# A helical minibinder against a Sphingomonas polyketide cyclase

The target, a polyketide cyclase from Sphingomonas: MDTDQPPATPTWYDFRAVGPDFIETAPTRYVVTSTIAAPRQAVWDAFCDPESWPHWFPNVERVVHEGAPGIGMIRKSWVAGCVHDETMVIWDAPHAWGYIINRATQPLAAAQLELTTFDALPDGGTRVTWTLACEPLDGLTFLSADMDFPTFLKAMLDEAMGGLRRYLAGKACTQ

The starting binder, 77 residues long: MKKKNYTKEEFKEKLKELLEEAYDNISSRSSFDGIIEFAKELHPKLLKYVEEVLDRLGDNIEEQKDFLRFLISIVSY

This is the structural model for those sequences.
């Protein structure tokens, strides 16, 4: 008996391709912010390191990069029952990092762009702002209107920044 | 059937309970019946979303379980 049956092919949902100006033109936009007691460059480096993500961002199981770092790089992420195939469309190191979703295994939106920006604070920490711009599907209205999606995004970002702070501290200790 | 007013927190907690029950006991599309019944009166757009996804997933139990895990992560913050 062949013990290596191929995994079932997941159902993929295609997203409409959009450019960076979608951050301004999308019909729906959520903006949340958090802070982390770490230098901006360290935060940027962690975002750009695919191997780091499962250690600090909630529900991330795996991240893989394809191609050279920068605009056009493909990013694949496994997050709590959903796989995303993404293209980086914003890359202004160490300030701005953003992607569009090409397709995902859950029908999240018709189009989506996610931007993270990093601003150095006078105390040496970093302000992190997550902007999610999308053309939503009708079914996801409960996520945006009835389920208080901005509060969900804020809670997730705060948890991620706490995890990242601990990850960065632990990484320094293991040197 | 008597319509019940839910606060946001109560709605999320009840939805999460139903999602987790379905996740723990997934055997077919009918495992979503509690979620569908809950959404029918309260959130017709959620109902439509769930039914459209389930139509696309067919009998694929593993994908149905992934869908439940996705929804649980959304409501759990």
């Amino acid at each position: 008996m062949d013990t290596d049956q191929p995994p079932a092919t997941p159902t993929w949902y295609d997203f409409r391709a959009v450019g960076p100006d979608f951050i301004e033109t999308a019909p729906t936009r959520y903006v949340v912010t958090s802070t982390i007691a770490a230098p901006r460059q360290a935060v940027w480096d962690a975002f750009c390191d695919p191997e780091s993500w499962p250690h600090w961002f909630p529900n991330v199981e795996r991240v893989v990069h394809e191609g050279a770092p920068g605009i056009g790089m493909i990013r694949k992420s496994w997050v709590a029952g959903c796989v995303h195939d993404e293209t980086m469309v914003i890359w202004d190191a160490p300030h701005a990092w953003g992607y569009i979703i090409n397709r995902a295994t859950q029908p999240l939106a018709a189009a989506q762009l996610e931007l993270t920006t990093f601003d150095a604070l006078p105390d040496g920490g970093t302000r992190v702002t997550w902007t999610l711009a999308c053309e939503p599907l009708d079914g996801l209205t409960f996520l945006s209107a009835d389920m208080d999606f901005p509060t969900f995004l804020k809670a997730m970002l705060d948890e991620a920044m706490g995890g990242l702070r601990r990850y960065l501290a632990g990484k320094a200790c293991t040197q | 059937m008597k319509k019940k007013n839910y606060t946001k927190e109560e709605f999320k907690e009840k939805l999460k309970e139903l999602l987790e029950e379905a996740y723990d006991n997934i055997s077919s599309r009918s495992s979503f019946d509690g979620i569908i019944e809950f959404a029918k009166e309260l959130h017709p757009k959620l109902l439509k979303y769930v039914e459209e996804v389930l139509d696309r997933l067919g009998d694929n139990i593993e994908e149905q379980k992934d869908f439940l895990r996705f929804l649980i992560s959304i409501v759990s913050y």

The site combined a largely hydrophobic target surface (F142, L143, M147, F152) with loops around T11, A80 and P107, bordered by acidic E61 and D148. The binder met it with helices 1, 3 and 4 and its terminal residue.

All structures here were predicted, and the binding outcomes were computed from their interfaces, not measured. Each candidate was made from the reference, the best design so far, and compared with it. All edits were to the binder.

## The terminus and the loop-facing helices

The first candidate was K8R/I74L/Y77F. Binder K8 had formed a salt bridge with target D148, while I74 lay against target L143 and F152, and Y77 against F152 and A155. The predicted outcome was a large loss of affinity. The binder could not be placed reliably, so contacts offered no explanation for these conservative edits faring poorly.

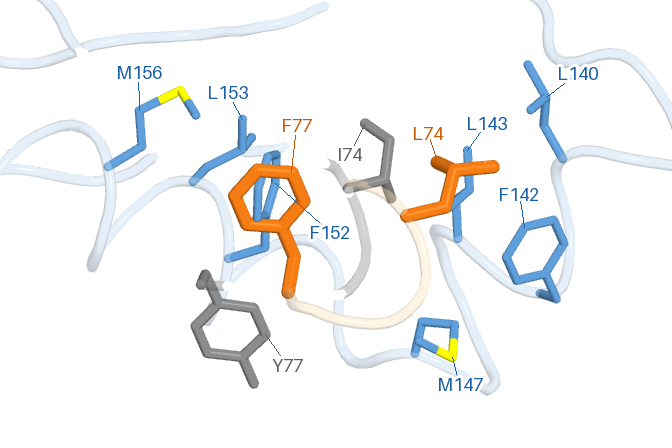
Y77F and I74L, overlaid on the reference pose near target L143, M147 and F152, with old side chains gray, new ones orange and target residues blue. Each close-up shows one of several predicted models, with close polar atoms joined by dashes; the text follows the consensus of the predictions, so the two can differ.

In Y49G/E63I/L71Y, the original Y49 had rested on target P107, G139 and L140, E63 had hydrogen-bonded to target T11, and L71 had grazed target F142. The prediction classed it as strongly affinity-reducing. No dependable pose emerged. Glycine removed a broad ring and tends to destabilize helices, either of which may have contributed.

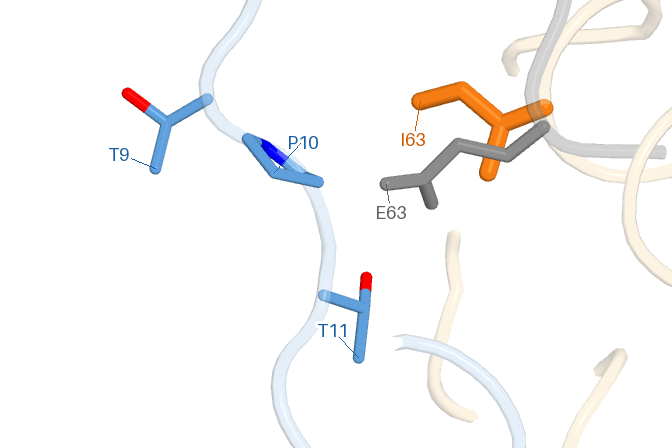
E63I, overlaid on the reference pose beside target T9, P10 and T11.

R56Y/E63R/F67M again replaced E63, along with R56, which had touched target Y13, and F67, which had touched target Q106. Carrying these edits, the binder was predicted to be much weaker than the reference. Its placement was uncertain, and no single edit could be blamed.

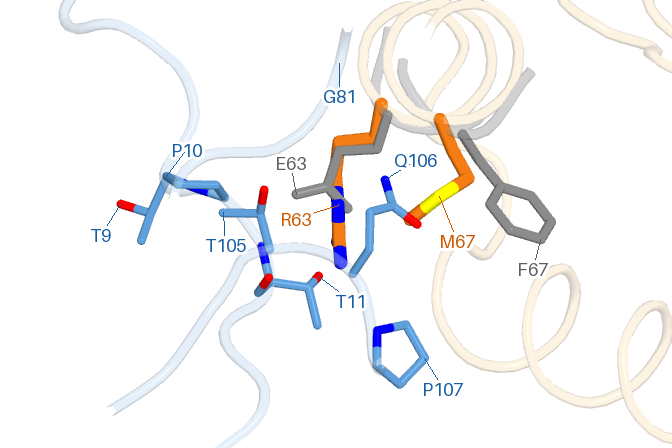
E63R and F67M, overlaid on the reference pose near target T11, Q106 and P107.

## The charged borders

K8D/R69E/F70Y reversed the charges paired with target D148 and E61. It also altered F70, which had lain against target Q106 and L108 and shared a backbone hydrogen bond with A80. The modelled complex bound far less tightly and had no reliable pose. Setting acids opposite acids plausibly turned attraction into repulsion.

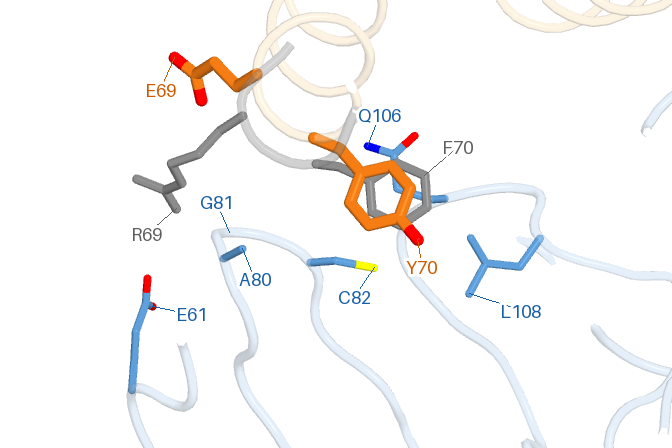
F70Y and R69E near target E61, A80, Q106 and L108.

R69H/L71W/Y77I changed the partner of target E61, the residue skimming target F142, and the ring on target F152. The predicted outcome was a loss of affinity. The pose was unresolved, but histidine, shorter and mostly uncharged, would probably replace arginine poorly in a salt bridge.

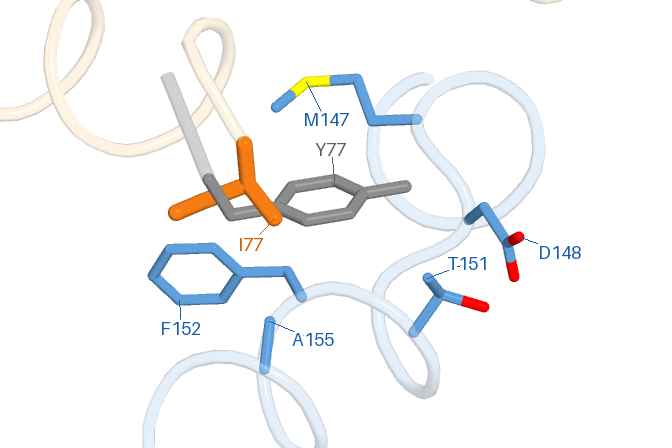
Y77I near target M147, F152 and A155.

K8L/F11W/R56F edited the binder's contacts with target D148, M147 and Y13, respectively. It was computed to be strongly affinity-reducing, without a trustworthy pose. Leucine could not keep the salt bridge, and tryptophan may have crowded helix 1.

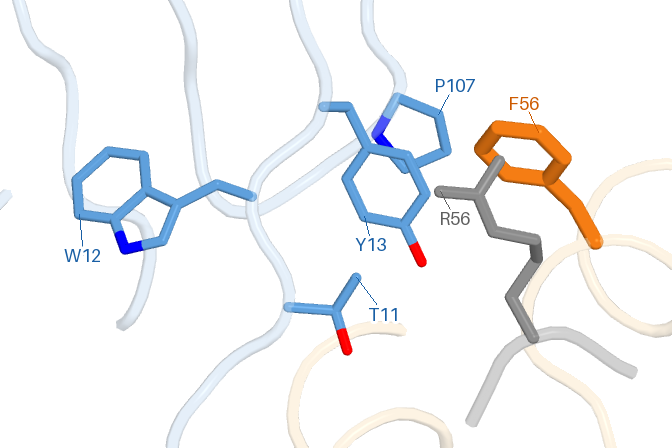
R56F near target T11, Y13 and P107.

## Helix 4 and the target's F152 patch

In L46E/E63R/S73W, L46 had leaned on target F142, E63 had bonded to target T11, and S73 had only brushed target N59, A80 and F152. The binder was predicted to be about as strong as the reference, which was retained. In a shifted pose, E46 and R63 hydrogen-bonded to the backbone of target F142 and T105, respectively, and W73 spread over target N59, V79, A80, F152 and M156. These gains may have offset losses elsewhere, including binder V53's contact with target P107.

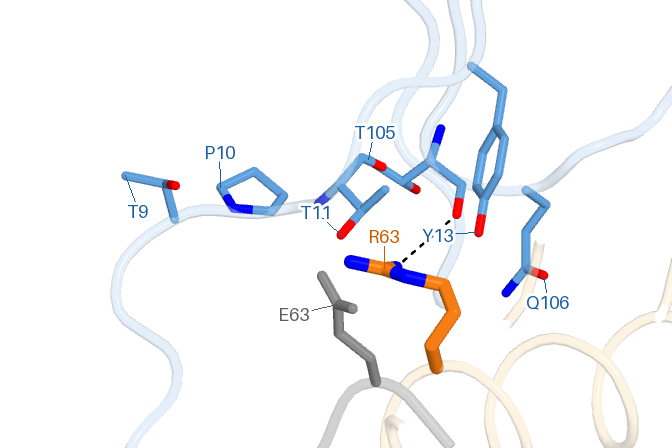
E63R near target T11, T105 and Q106.

E63K/R69S/Y77N replaced the side chains that had engaged target T11, E61 and F152. The complex was expected to bind less tightly. No pose was secure, though losing both a salt bridge and an aromatic ring offered a possible reason.

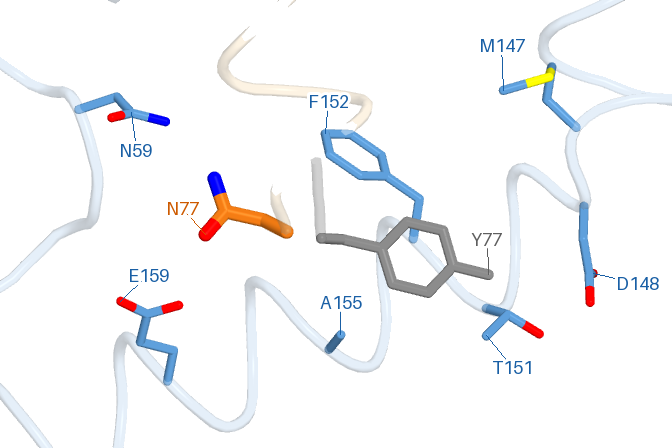
Y77N, overlaid on the reference pose near target F152, A155 and E159.

K8R/N60S/Y77F combined the edits facing target D148 and F152 with one at N60, a binder loop residue without steady target contact. The predicted outcome was a large gain of affinity, and this candidate became the reference. R8 kept the salt bridge, S60 stayed clear of the target, and F77 added target P58, M156 and E159 to the tyrosine's contacts. Without a hydroxyl, the ring may have settled better into this mostly nonpolar patch. Yet K8R and Y77F had also been in the first candidate, so their value apparently depended on the accompanying edits.

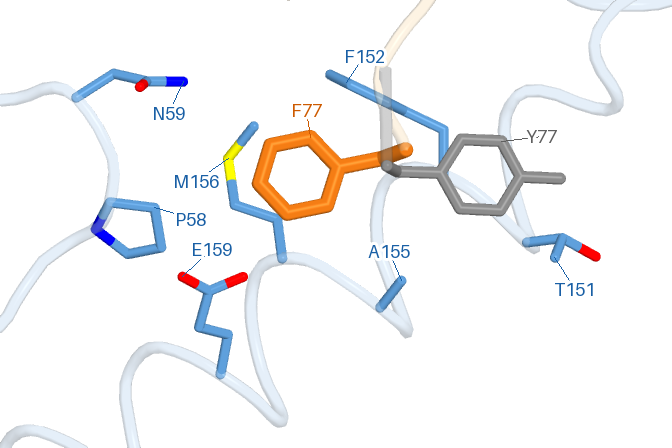
Y77F among target P58, F152, A155, M156 and E159.

Next came E9K/L57S/I74L. Binder E9 had made no lasting contact, L57 had grazed target T11, and I74 had touched target L143 and F152. Computed to be affinity-enhancing, it became the reference, carrying forward the previous candidate's edits. Neither K9 nor S57 steadily touched the target, and L74 kept L143 but lost F152, so the contacts did not explain the gain. All the first candidate's edits were now present, showing how misleading a verdict on a group can be for its members.

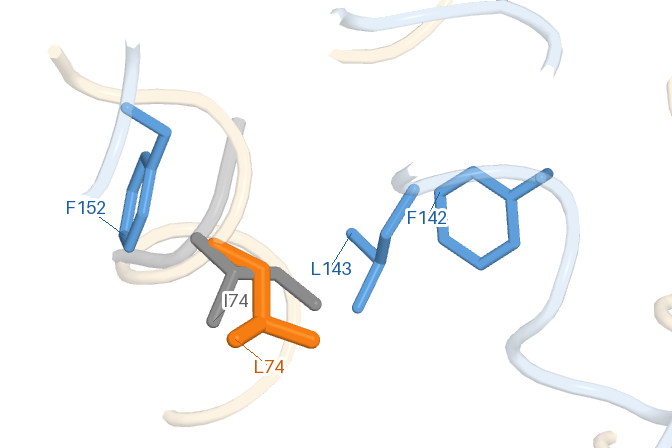
I74L near target F142, L143 and F152.

## Helices 3 and 4 against the target's loops

In L46V/Y49I/R56Y, L46 had met target F142 and R56 now lay against target T11. Y49 had covered target P107, G139 and L140 and hydrogen-bonded to the P107 backbone. The binder was predicted to be much weaker, and its position was unclear. Isoleucine could supply neither the ring nor its hydrogen bond, a possible cause.

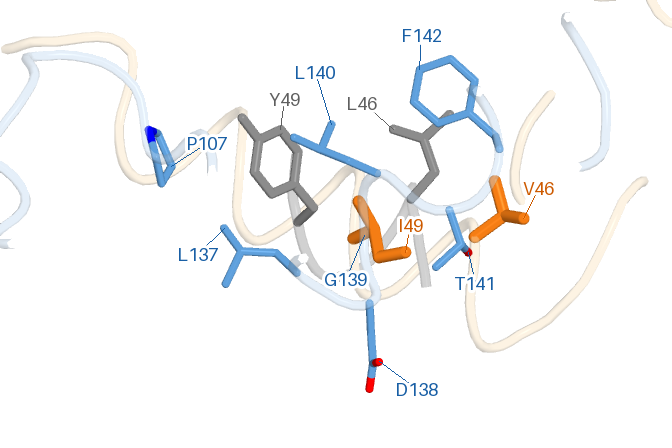
Y49I and L46V, overlaid on the reference pose near target P107, L140 and F142.

L46R/R69E/L74G altered the contacts with target F142, E61 and L143. The modelled complex bound far less tightly and lacked a credible pose. Repulsion from E61 and a gap beside L143 were both plausible.

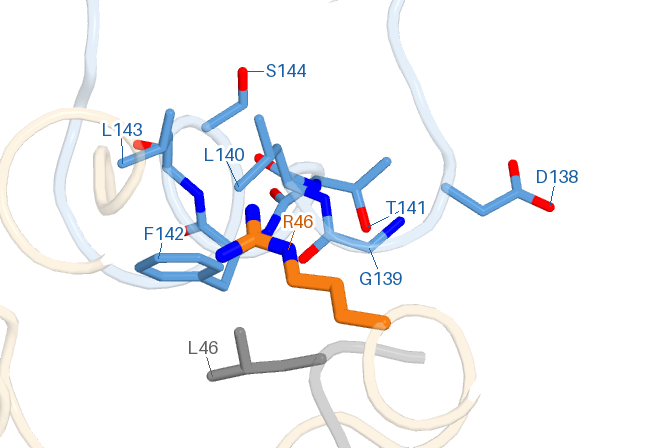
L46R, overlaid on the reference pose near target T141, F142 and L143.

Y49H/E63A/R69A replaced the side chains bonded to target P107, T11 and E61. The predicted outcome was a large loss of affinity. H49 still touched target P107 and L140 but lacked the hydrogen bond, A63 hardly reached T11, and A69 made no steady contact. The pose shifted and binder R8 lost its salt bridge, suggesting that these polar links had together helped hold the binder in register.

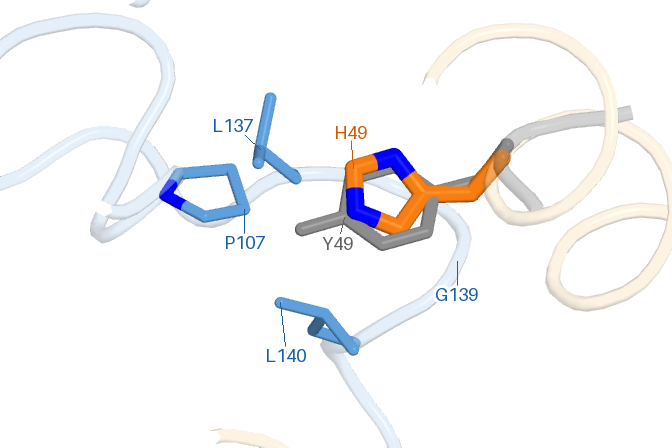
Y49H near target P107, G139 and L140, with the old binder overlaid on the new pose.

Y49N/F67Y/F77V changed the rings lying on target P107, Q106 and the F152 patch. The prediction classed it as strongly affinity-reducing. N49 only skimmed target G139 and F142, Y67 scarcely met Q106, and V77 lost target P58 and E159. The smaller side chains at 49 and 77 probably covered too little surface.

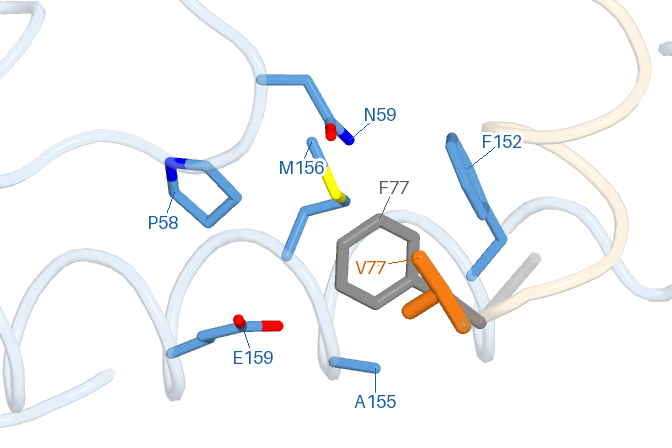
F77V near target P58, F152, M156 and E159.

H43L/Y49D/R69W edited H43, now against target F142, and the partners of target P107 and E61. The binder was predicted to be far weaker, with no convincing placement. Aspartate likely suited the nonpolar proline and leucine poorly, and tryptophan could not form a salt bridge.

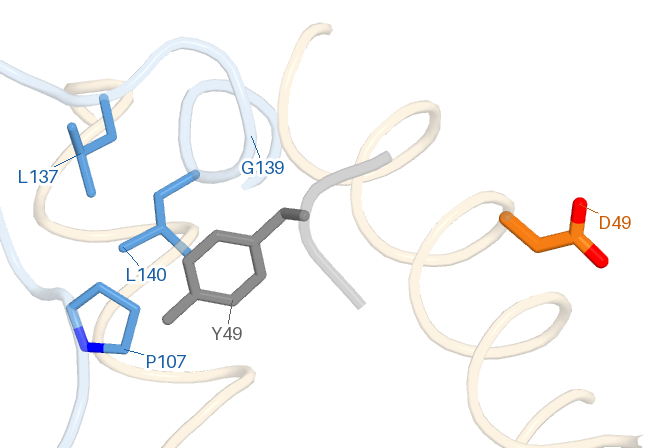
Y49D, overlaid on the reference pose near target P107, G139 and L140.

In V53F/R69K/F70Y, V53 had touched target P107, R69 had paired with target E61, and F70 had lain on target Q106 and L108. The complex was expected to bind much less tightly, and its pose remained uncertain. Lysine kept the charge, so its shorter reach, or added bulk at 53 or 70, may have mattered.

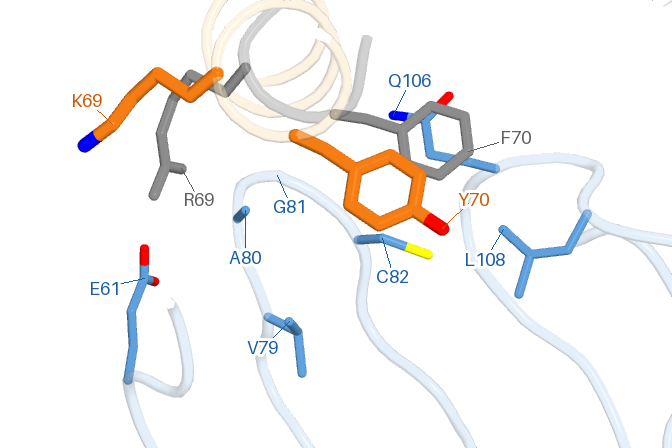
F70Y and R69K, overlaid on the reference pose near target E61, A80 and L108.

## The whole interface

The best design carried K8R/E9K/L57S/N60S/I74L/Y77F. It had a confidently modelled interface and was predicted to bind far more strongly than the starting binder.

Its sequence: MKKKNYTRKEFKEKLKELLEEAYDNISSRSSFDGIIEFAKELHPKLLKYVEEVLDRSGDSIEEQKDFLRFLISLVSF

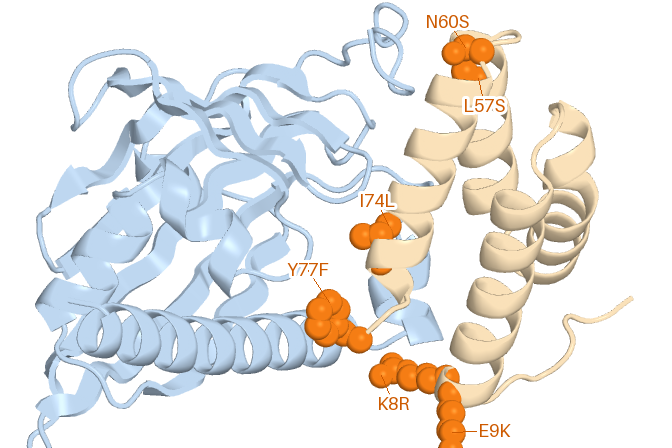
The final complex, with the target pale blue, the binder pale orange and side chains differing from the start as orange spheres.

## What the target wants

The predictions favored a nonpolar center with polar anchors, although no edit was tested alone. Binder F11, L46, L74 and V75 covered target F142, L143 and M147. Phenylalanine suited binder position 77, against target F152 and M156, and F67 and F70 remained against target Q106. Tyrosine at 49 offered both a ring and a hydrogen bond to target P107. Arginines at 8 and 69 answered target D148 and E61, while E63 bonded to target T11, though one shifted pose tolerated replacing both E63 and L46.

The predictions disfavored acids opposite the target's acids, small side chains at 77, aromatics at 56, and every candidate that replaced Y49, F67, R69 or F70. Both predicted gains paired conservative interface edits with changes at positions that had little or no target contact.